Minibinder design against a DUF5606 domain-containing protein

The target was a DUF5606 domain-containing protein from Flavobacteriales.

Target sequence: MSLEKIIAIAGKPGLFKLVTQTRAGFIAESLIDHKKLSVSIQQNVSVLSEIAIYTLNEELPLKQVFLKIKEKENGQPTRVTSKESKDKLEEYFFEVLPDYDEDRVYVSDIKKVIQWYNLLQKHNLLPELNDGADKKQDEEE

Starting binder sequence: RKERVRNLYNFFIIMGRLYVEEGGEELKEDAEEFYRNLRKIMKRAEEVDDEEELEESESKMRSAFSSFYSSVLRKRRRRQ

All structures and outcomes described here were predicted by computation, and none was measured in an experiment.

Candidate 1. With N7T and L18Q in the binder's first helix, this candidate was expected to be a much weaker binder than the starting sequence, which remained the working design. Binder Asn7 had hydrogen-bonded to target Asn44, while binder Leu18 had rested against the target's own Leu18, Thr20, Gln21 and Phe26. The variant could not be placed reliably on the target. A shorter side chain at 7 or a polar amide on that partly hydrophobic strand surface could have been responsible.

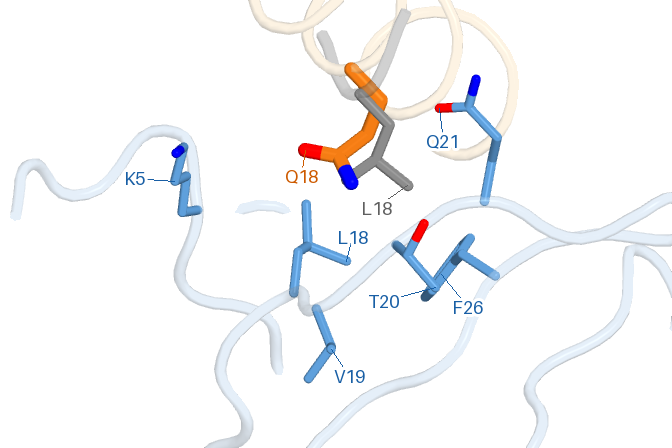
L18Q near target Leu18, Thr20, Gln21 and Phe26, with the old side chain in gray, the new one in orange and target residues in blue. Here and below, any dashes link polar atoms that lie close in one sampled model; the text goes by what most predictions agree on, which may be fewer bonds.

Candidate 2. L18H and E22K also gave what was expected to be a far weaker binder, and both were dropped. No dependable binding position emerged. Histidine put a polar ring in place of the binder's leucine, and lysine reversed the charge of binder Glu22, which had hydrogen-bonded to target Gln21. Either might have unsettled this end of the helix.

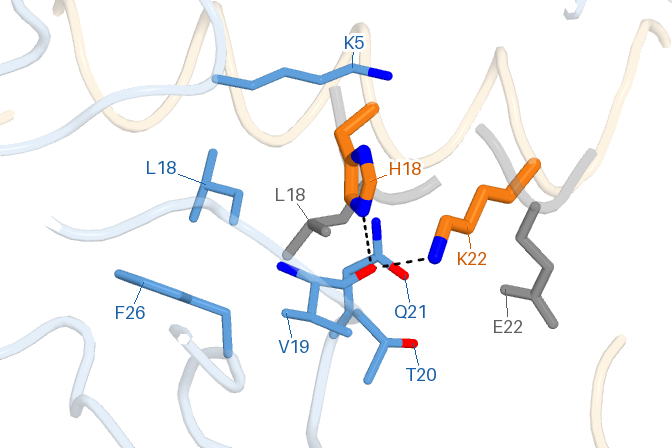
L18H and E22K beside target Leu18, Thr20, Gln21 and Phe26.

Candidate 3. The pair L18Y and Y35N was expected to weaken binding greatly and was not kept. Binder Tyr35, in the second helix, had touched Glu141, the target's last residue. Since the modelled complex was uncertain, the new contacts were unknown, but a rigid tyrosine ring may have fitted poorly where leucine had met target Phe26.

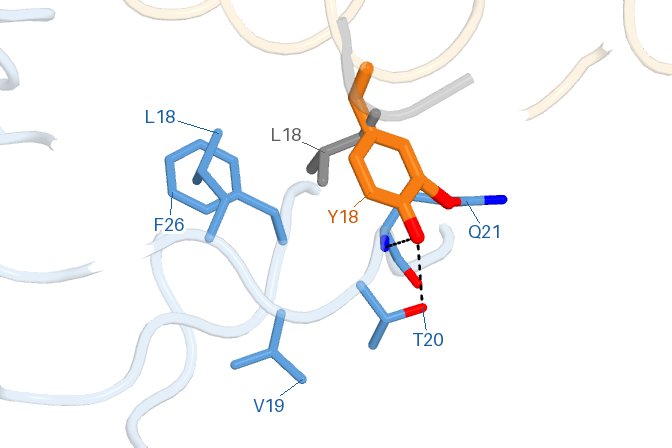
L18Y with target Leu18, Val19, Thr20, Gln21 and Phe26.

Candidate 4. Combining I14G with R36Y produced a much weaker predicted binder, so the working design stood. Binder Ile14 had sat among target Ile7, Leu18, Phe26, Val45 and Val47, a hydrophobic patch on the strands, whereas binder Arg36 had made no lasting contact. The variant found no clear placement. Glycine would leave the patch uncovered and tends to destabilize helices, although its effect was not separated from that of R36Y.

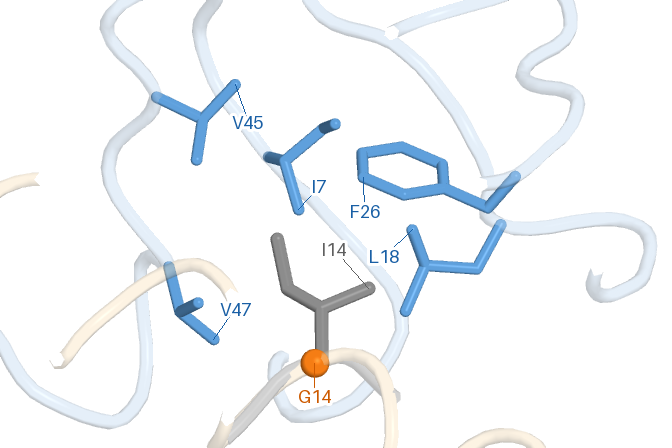
I14G, overlaid on the earlier design's pose, among target Ile7, Leu18, Phe26, Val45 and Val47.

Candidate 5. Y35I and R36I left the expected binding strength about the same and were not adopted. The contact between binder Tyr35 and target Glu141 disappeared, and neither isoleucine engaged the target consistently. This suggested that the contact with the target's acidic tail contributed little.

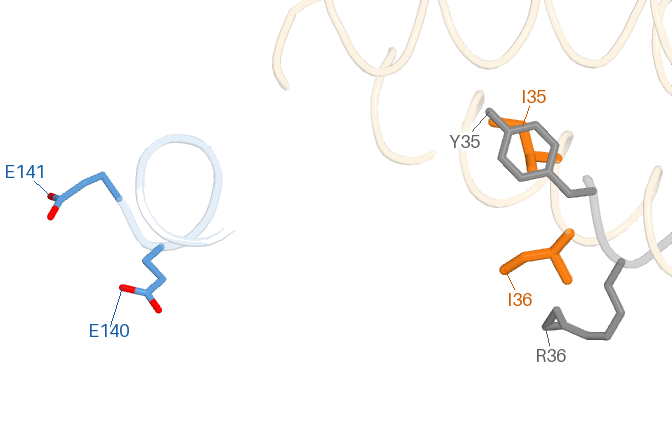
Y35I and R36I near target Glu140 and Glu141.

Candidate 6. A weaker binder was expected from I14L together with Y35I, and the pair was discarded. The position of the binder on the target became uncertain. Y35I had been tolerated in candidate 5, which hinted at a problem with I14L without isolating it. Leucine is about as hydrophobic as isoleucine but branches farther from the backbone, so the patch around target Phe26 and Val45 may be sensitive to shape.

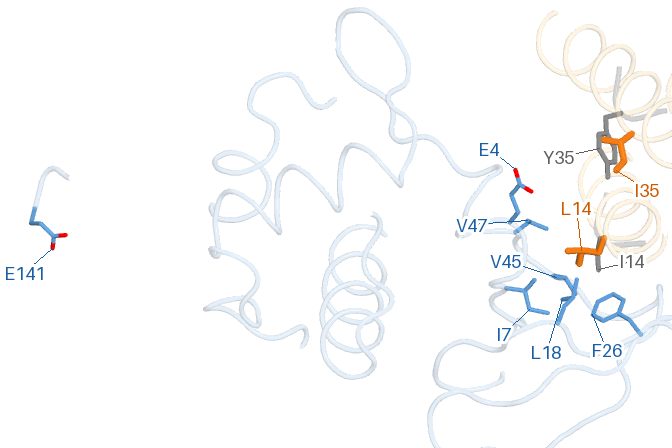
I14L and Y35I with target Ile7, Leu18, Phe26, Val45, Val47 and Glu141.

Candidate 7. Carrying R17Y and Y35N, this candidate was expected to bind about as well as the working design, which was retained. Binder Arg17 had touched target Glu4, hydrogen-bonded to Ser49 and formed a salt bridge with Glu50. Neither Tyr17 nor Asn35 held a persistent contact, so those polar interactions appeared dispensable here. The tolerance of Y35N also made L18Y the likelier difficulty in candidate 3.

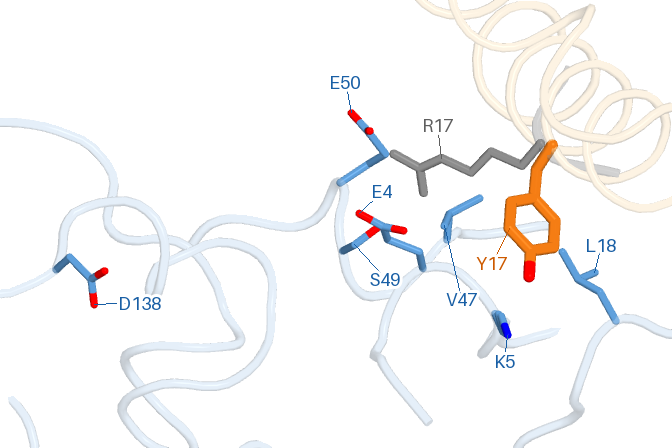
R17Y near target Glu4, Ser49 and Glu50.

Candidate 8. E21F and R62E were expected to make a weaker binder and were left behind. Binder Glu21 had formed a salt bridge with Lys5 in a target loop, while binder Arg62, in the third helix, had only grazed target Ile41. The prediction gave no trustworthy arrangement for the variant. Phenylalanine cannot pair with lysine's charge as glutamate does, but the charge reversal at 62 might also have mattered.

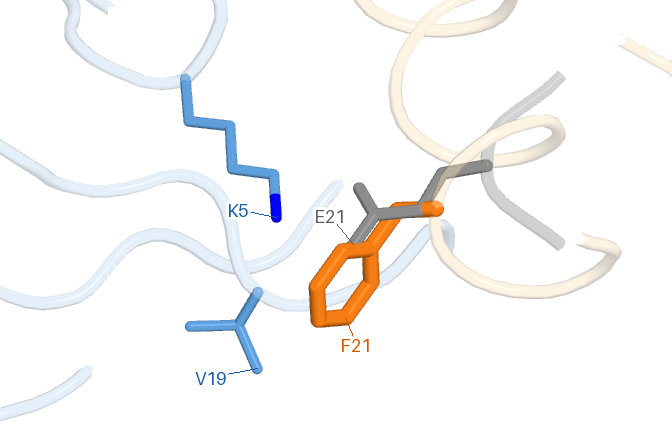
E21F near target Lys5 and Val19.

Candidate 9. With M15A and E32K, the expectation was a far weaker binder, and neither change was kept. Binder Met15 had lain over target Gly25 and Phe26, and binder Glu32 had touched target Glu141. The variant could not be positioned with confidence. Alanine may have been too short to cover the surface that methionine reached, though the two changes could not be judged separately.

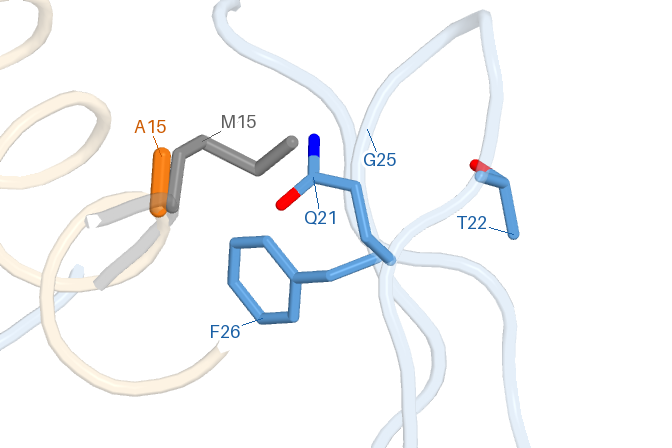
M15A beside target Gln21, Thr22, Gly25 and Phe26.

Candidate 10. I14T paired with Y35R was expected to be a much weaker binder, leaving the working design unchanged. No reliable complex was obtained. Threonine keeps isoleucine's branching near the backbone, but it is smaller and would bring a hydroxyl into the target's hydrophobic patch. Together with the glycine and leucine variants, this suggested that binder position 14 needed isoleucine's combination of bulk, shape and nonpolar character.

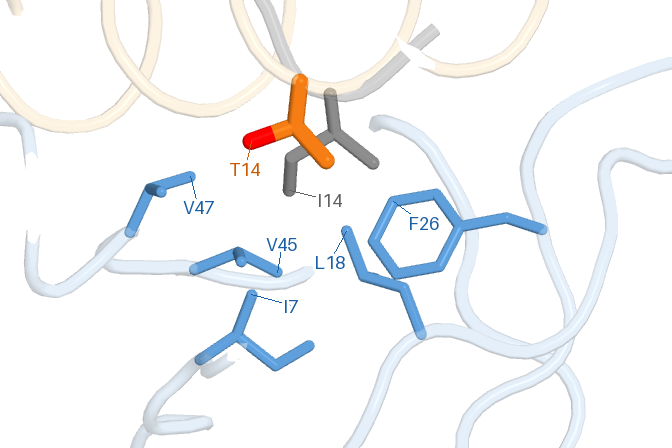
I14T among target Ile7, Leu18, Phe26, Val45 and Val47.

Candidate 11. F11Y and V20G, both in the first helix, gave what was expected to be a stronger binder, and this became the working design. Binder Tyr11 kept phenylalanine's contacts with target Gly25, Phe26, Ser40 and Ile41, and position 20 had no regular contact before or after. Binder Ile13 gained a contact with target Glu50, and binder Arg17 gained a salt bridge to target Glu4 while losing its hydrogen bond to Ser49. Binder Met15 lost touch with target Gly25. The helix may have settled a little differently, but the contacts did not reveal which change helped.

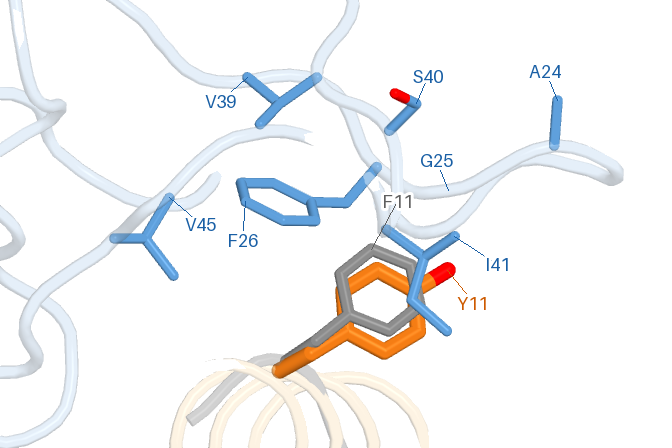
F11Y with target Gly25, Phe26, Ser40 and Ile41.

Candidate 12. N10R and E21L made for a much weaker expected binder than the new working design and were set aside. Binder Asn10 had lain against target Val45 and Val47 and hydrogen-bonded to the backbone of both. The variant's placement was unresolved. Arginine may have been too long to bond to that strand at close range, while leucine, like phenylalanine earlier, removed the charge that had paired with target Lys5.

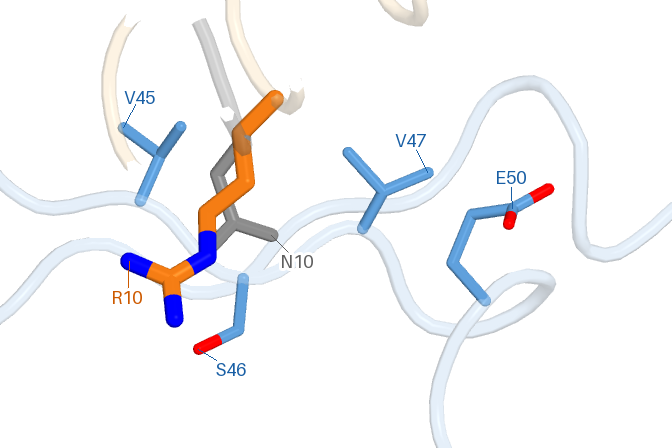
N10R beside target Val45, Ser46, Val47 and Glu50.

Candidate 13. Introducing L18F and R39N was expected to yield a far weaker binder, so neither was carried forward. The model did not settle on a credible complex. Phenylalanine kept binder position 18 hydrophobic, but its flat ring may not have suited the space beside target Thr20 and Phe26. Asparagine also removed the charge behind the salt bridge from binder Arg39, in the second helix, to target Glu50, which offered another explanation.

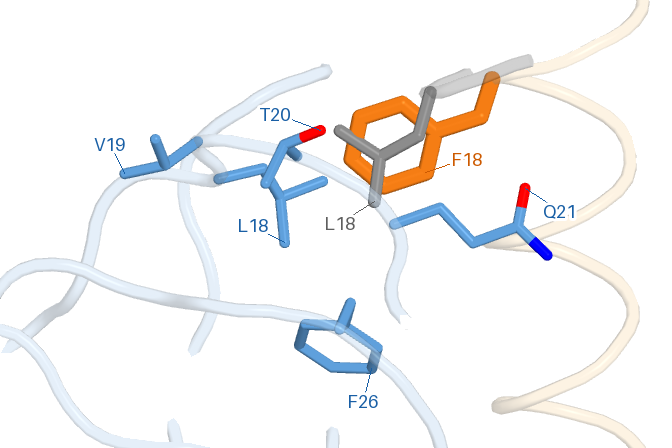
L18F with target Leu18, Val19, Thr20, Gln21 and Phe26.

Candidate 14. Y35M and K40R, in the second helix, were expected to make a stronger binder and were taken into the working design. Neither position contacted the target consistently in the preceding working design or in this one. Elsewhere, binder Asn10 gained a contact with target Ser46, Met15 regained target Gly25, and Glu21 added packing against target Lys5, while Ile13 lost target Glu50. An indirect effect on how the first helix was held was possible, but the contacts gave no clear explanation.

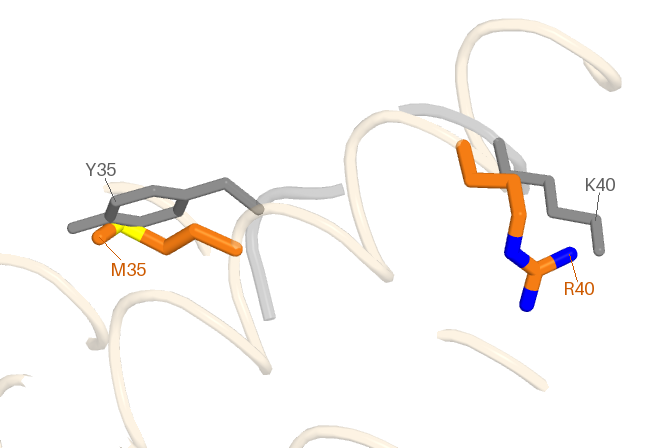
K40R and Y35M, with no target residue near enough to be drawn.

Candidate 15. The combination of N10R and L18W was expected to bind far more weakly and was dropped. Its position on the target was uncertain. Arginine again replaced the asparagine that bonded to the backbone of target Val47, and tryptophan may have crowded the site of binder Leu18. Polar and aromatic replacements for that leucine had all fared badly, though always alongside a second change.

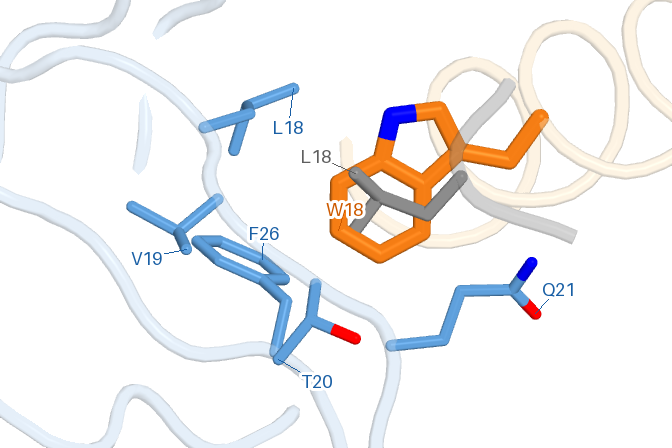
L18W near target Leu18, Thr20, Gln21 and Phe26.

Candidate 16. For M15A with R17G, a much weaker binder was expected, and the working design was kept. No convincing complex formed in the model. Alanine again shortened the side chain covering target Gly25 and Phe26, as in candidate 9. Glycine removed binder Arg17's salt bridge with target Glu4 and might have loosened the helix. Since tyrosine had been tolerated at 17, loss of charge alone seemed an incomplete explanation.

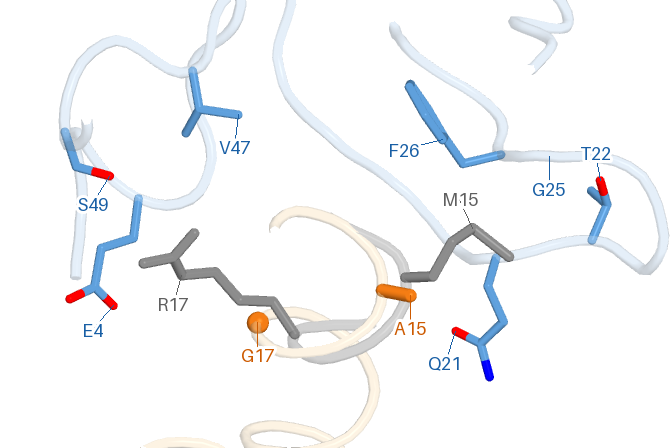
M15A and R17G with target Glu4, Gln21, Gly25 and Phe26.

Candidate 17. Y9F and N10H together were expected to give a stronger binder, which became the working design. Binder Phe9 still lay against target Glu50 but lacked tyrosine's hydrogen bond to it. Binder His10 kept asparagine's contacts with target Val45, Ser46 and Val47, including the backbone hydrogen bond to Val47, and also reached Glu50. Meanwhile, binder Tyr11 lost contact with target Gly25, and Ile14 with target Val47. A compact ring able to hydrogen-bond may have suited this strand, although the gain could not be assigned to either change.

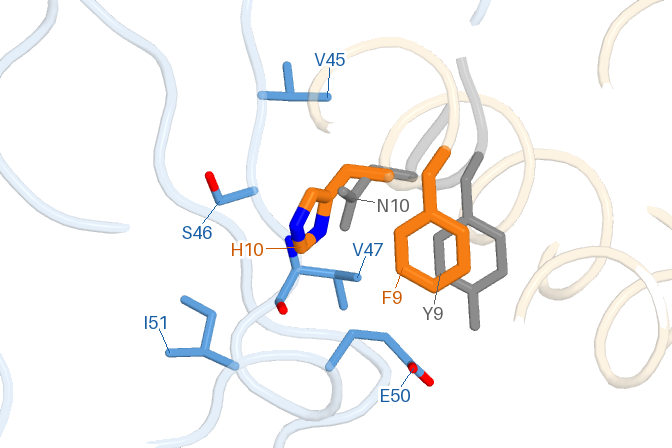
N10H and Y9F beside target Val45, Ser46, Val47, Glu50 and Ile51.

Candidate 18. E22Q and K43R made essentially no difference to the expected binding and were not adopted. Binder Gln22 kept glutamate's hydrogen bonds to target Thr20 and Gln21, suggesting that they did not require a negative charge. Binder position 43 had no sustained contact with either side chain. Binder Ile14 regained target Val47, while Met15 lost target Phe26.

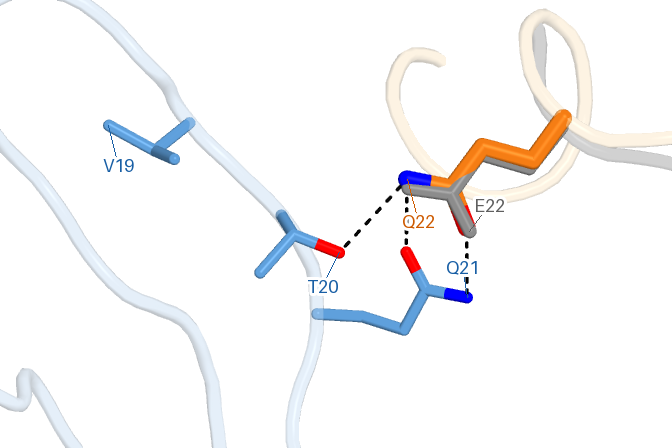
E22Q near target Val19, Thr20 and Gln21.

The best design overall was candidate 17, carrying Y9F, N10H, F11Y, V20G, Y35M and K40R. It was expected to be a much stronger binder than the starting sequence, and its interface was predicted with confidence.

Final binder sequence: RKERVRNLFHYFIIMGRLYGEEGGEELKEDAEEFMRNLRRIMKRAEEVDDEEELEESESKMRSAFSSFYSSVLRKRRRRQ

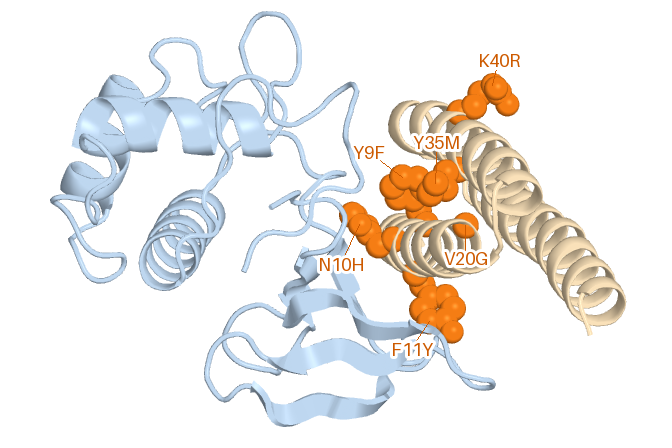
The final complex, with the target in pale blue, the binder in pale orange and side chains that differ from the start as orange spheres.

The predictions favored a binder whose first helix laid a hydrophobic face across the target's strands. Binder Ile14 covered target Ile7, Leu18, Phe26 and Val45, and binder Leu18 and Met15 extended that cover around Phe26. An aromatic side chain at binder position 11, tyrosine in the best design, bridged target Phe26, Ser40 and Ile41, with binder Leu8 and Phe12 also meeting Ile41.

Around this core, the predictions favored a compact hydrogen-bonding residue at binder position 10, such as histidine, facing the backbone of target Val47. The best design also kept Asn7 opposite target Asn44, Glu21 opposite target Lys5 and Arg39 opposite target Glu50. Glutamate or glutamine served at 22, beside target Thr20 and Gln21, while Arg17 and the contact at position 35 appeared replaceable.

The changes to avoid, on these predictions, were glycine, threonine or even leucine at 14, polar or aromatic residues at 18, alanine at 15, arginine at 10 and hydrophobic residues at 21. Because every change was tested with a partner, these preferences remained inferences, best supported where several candidates agreed.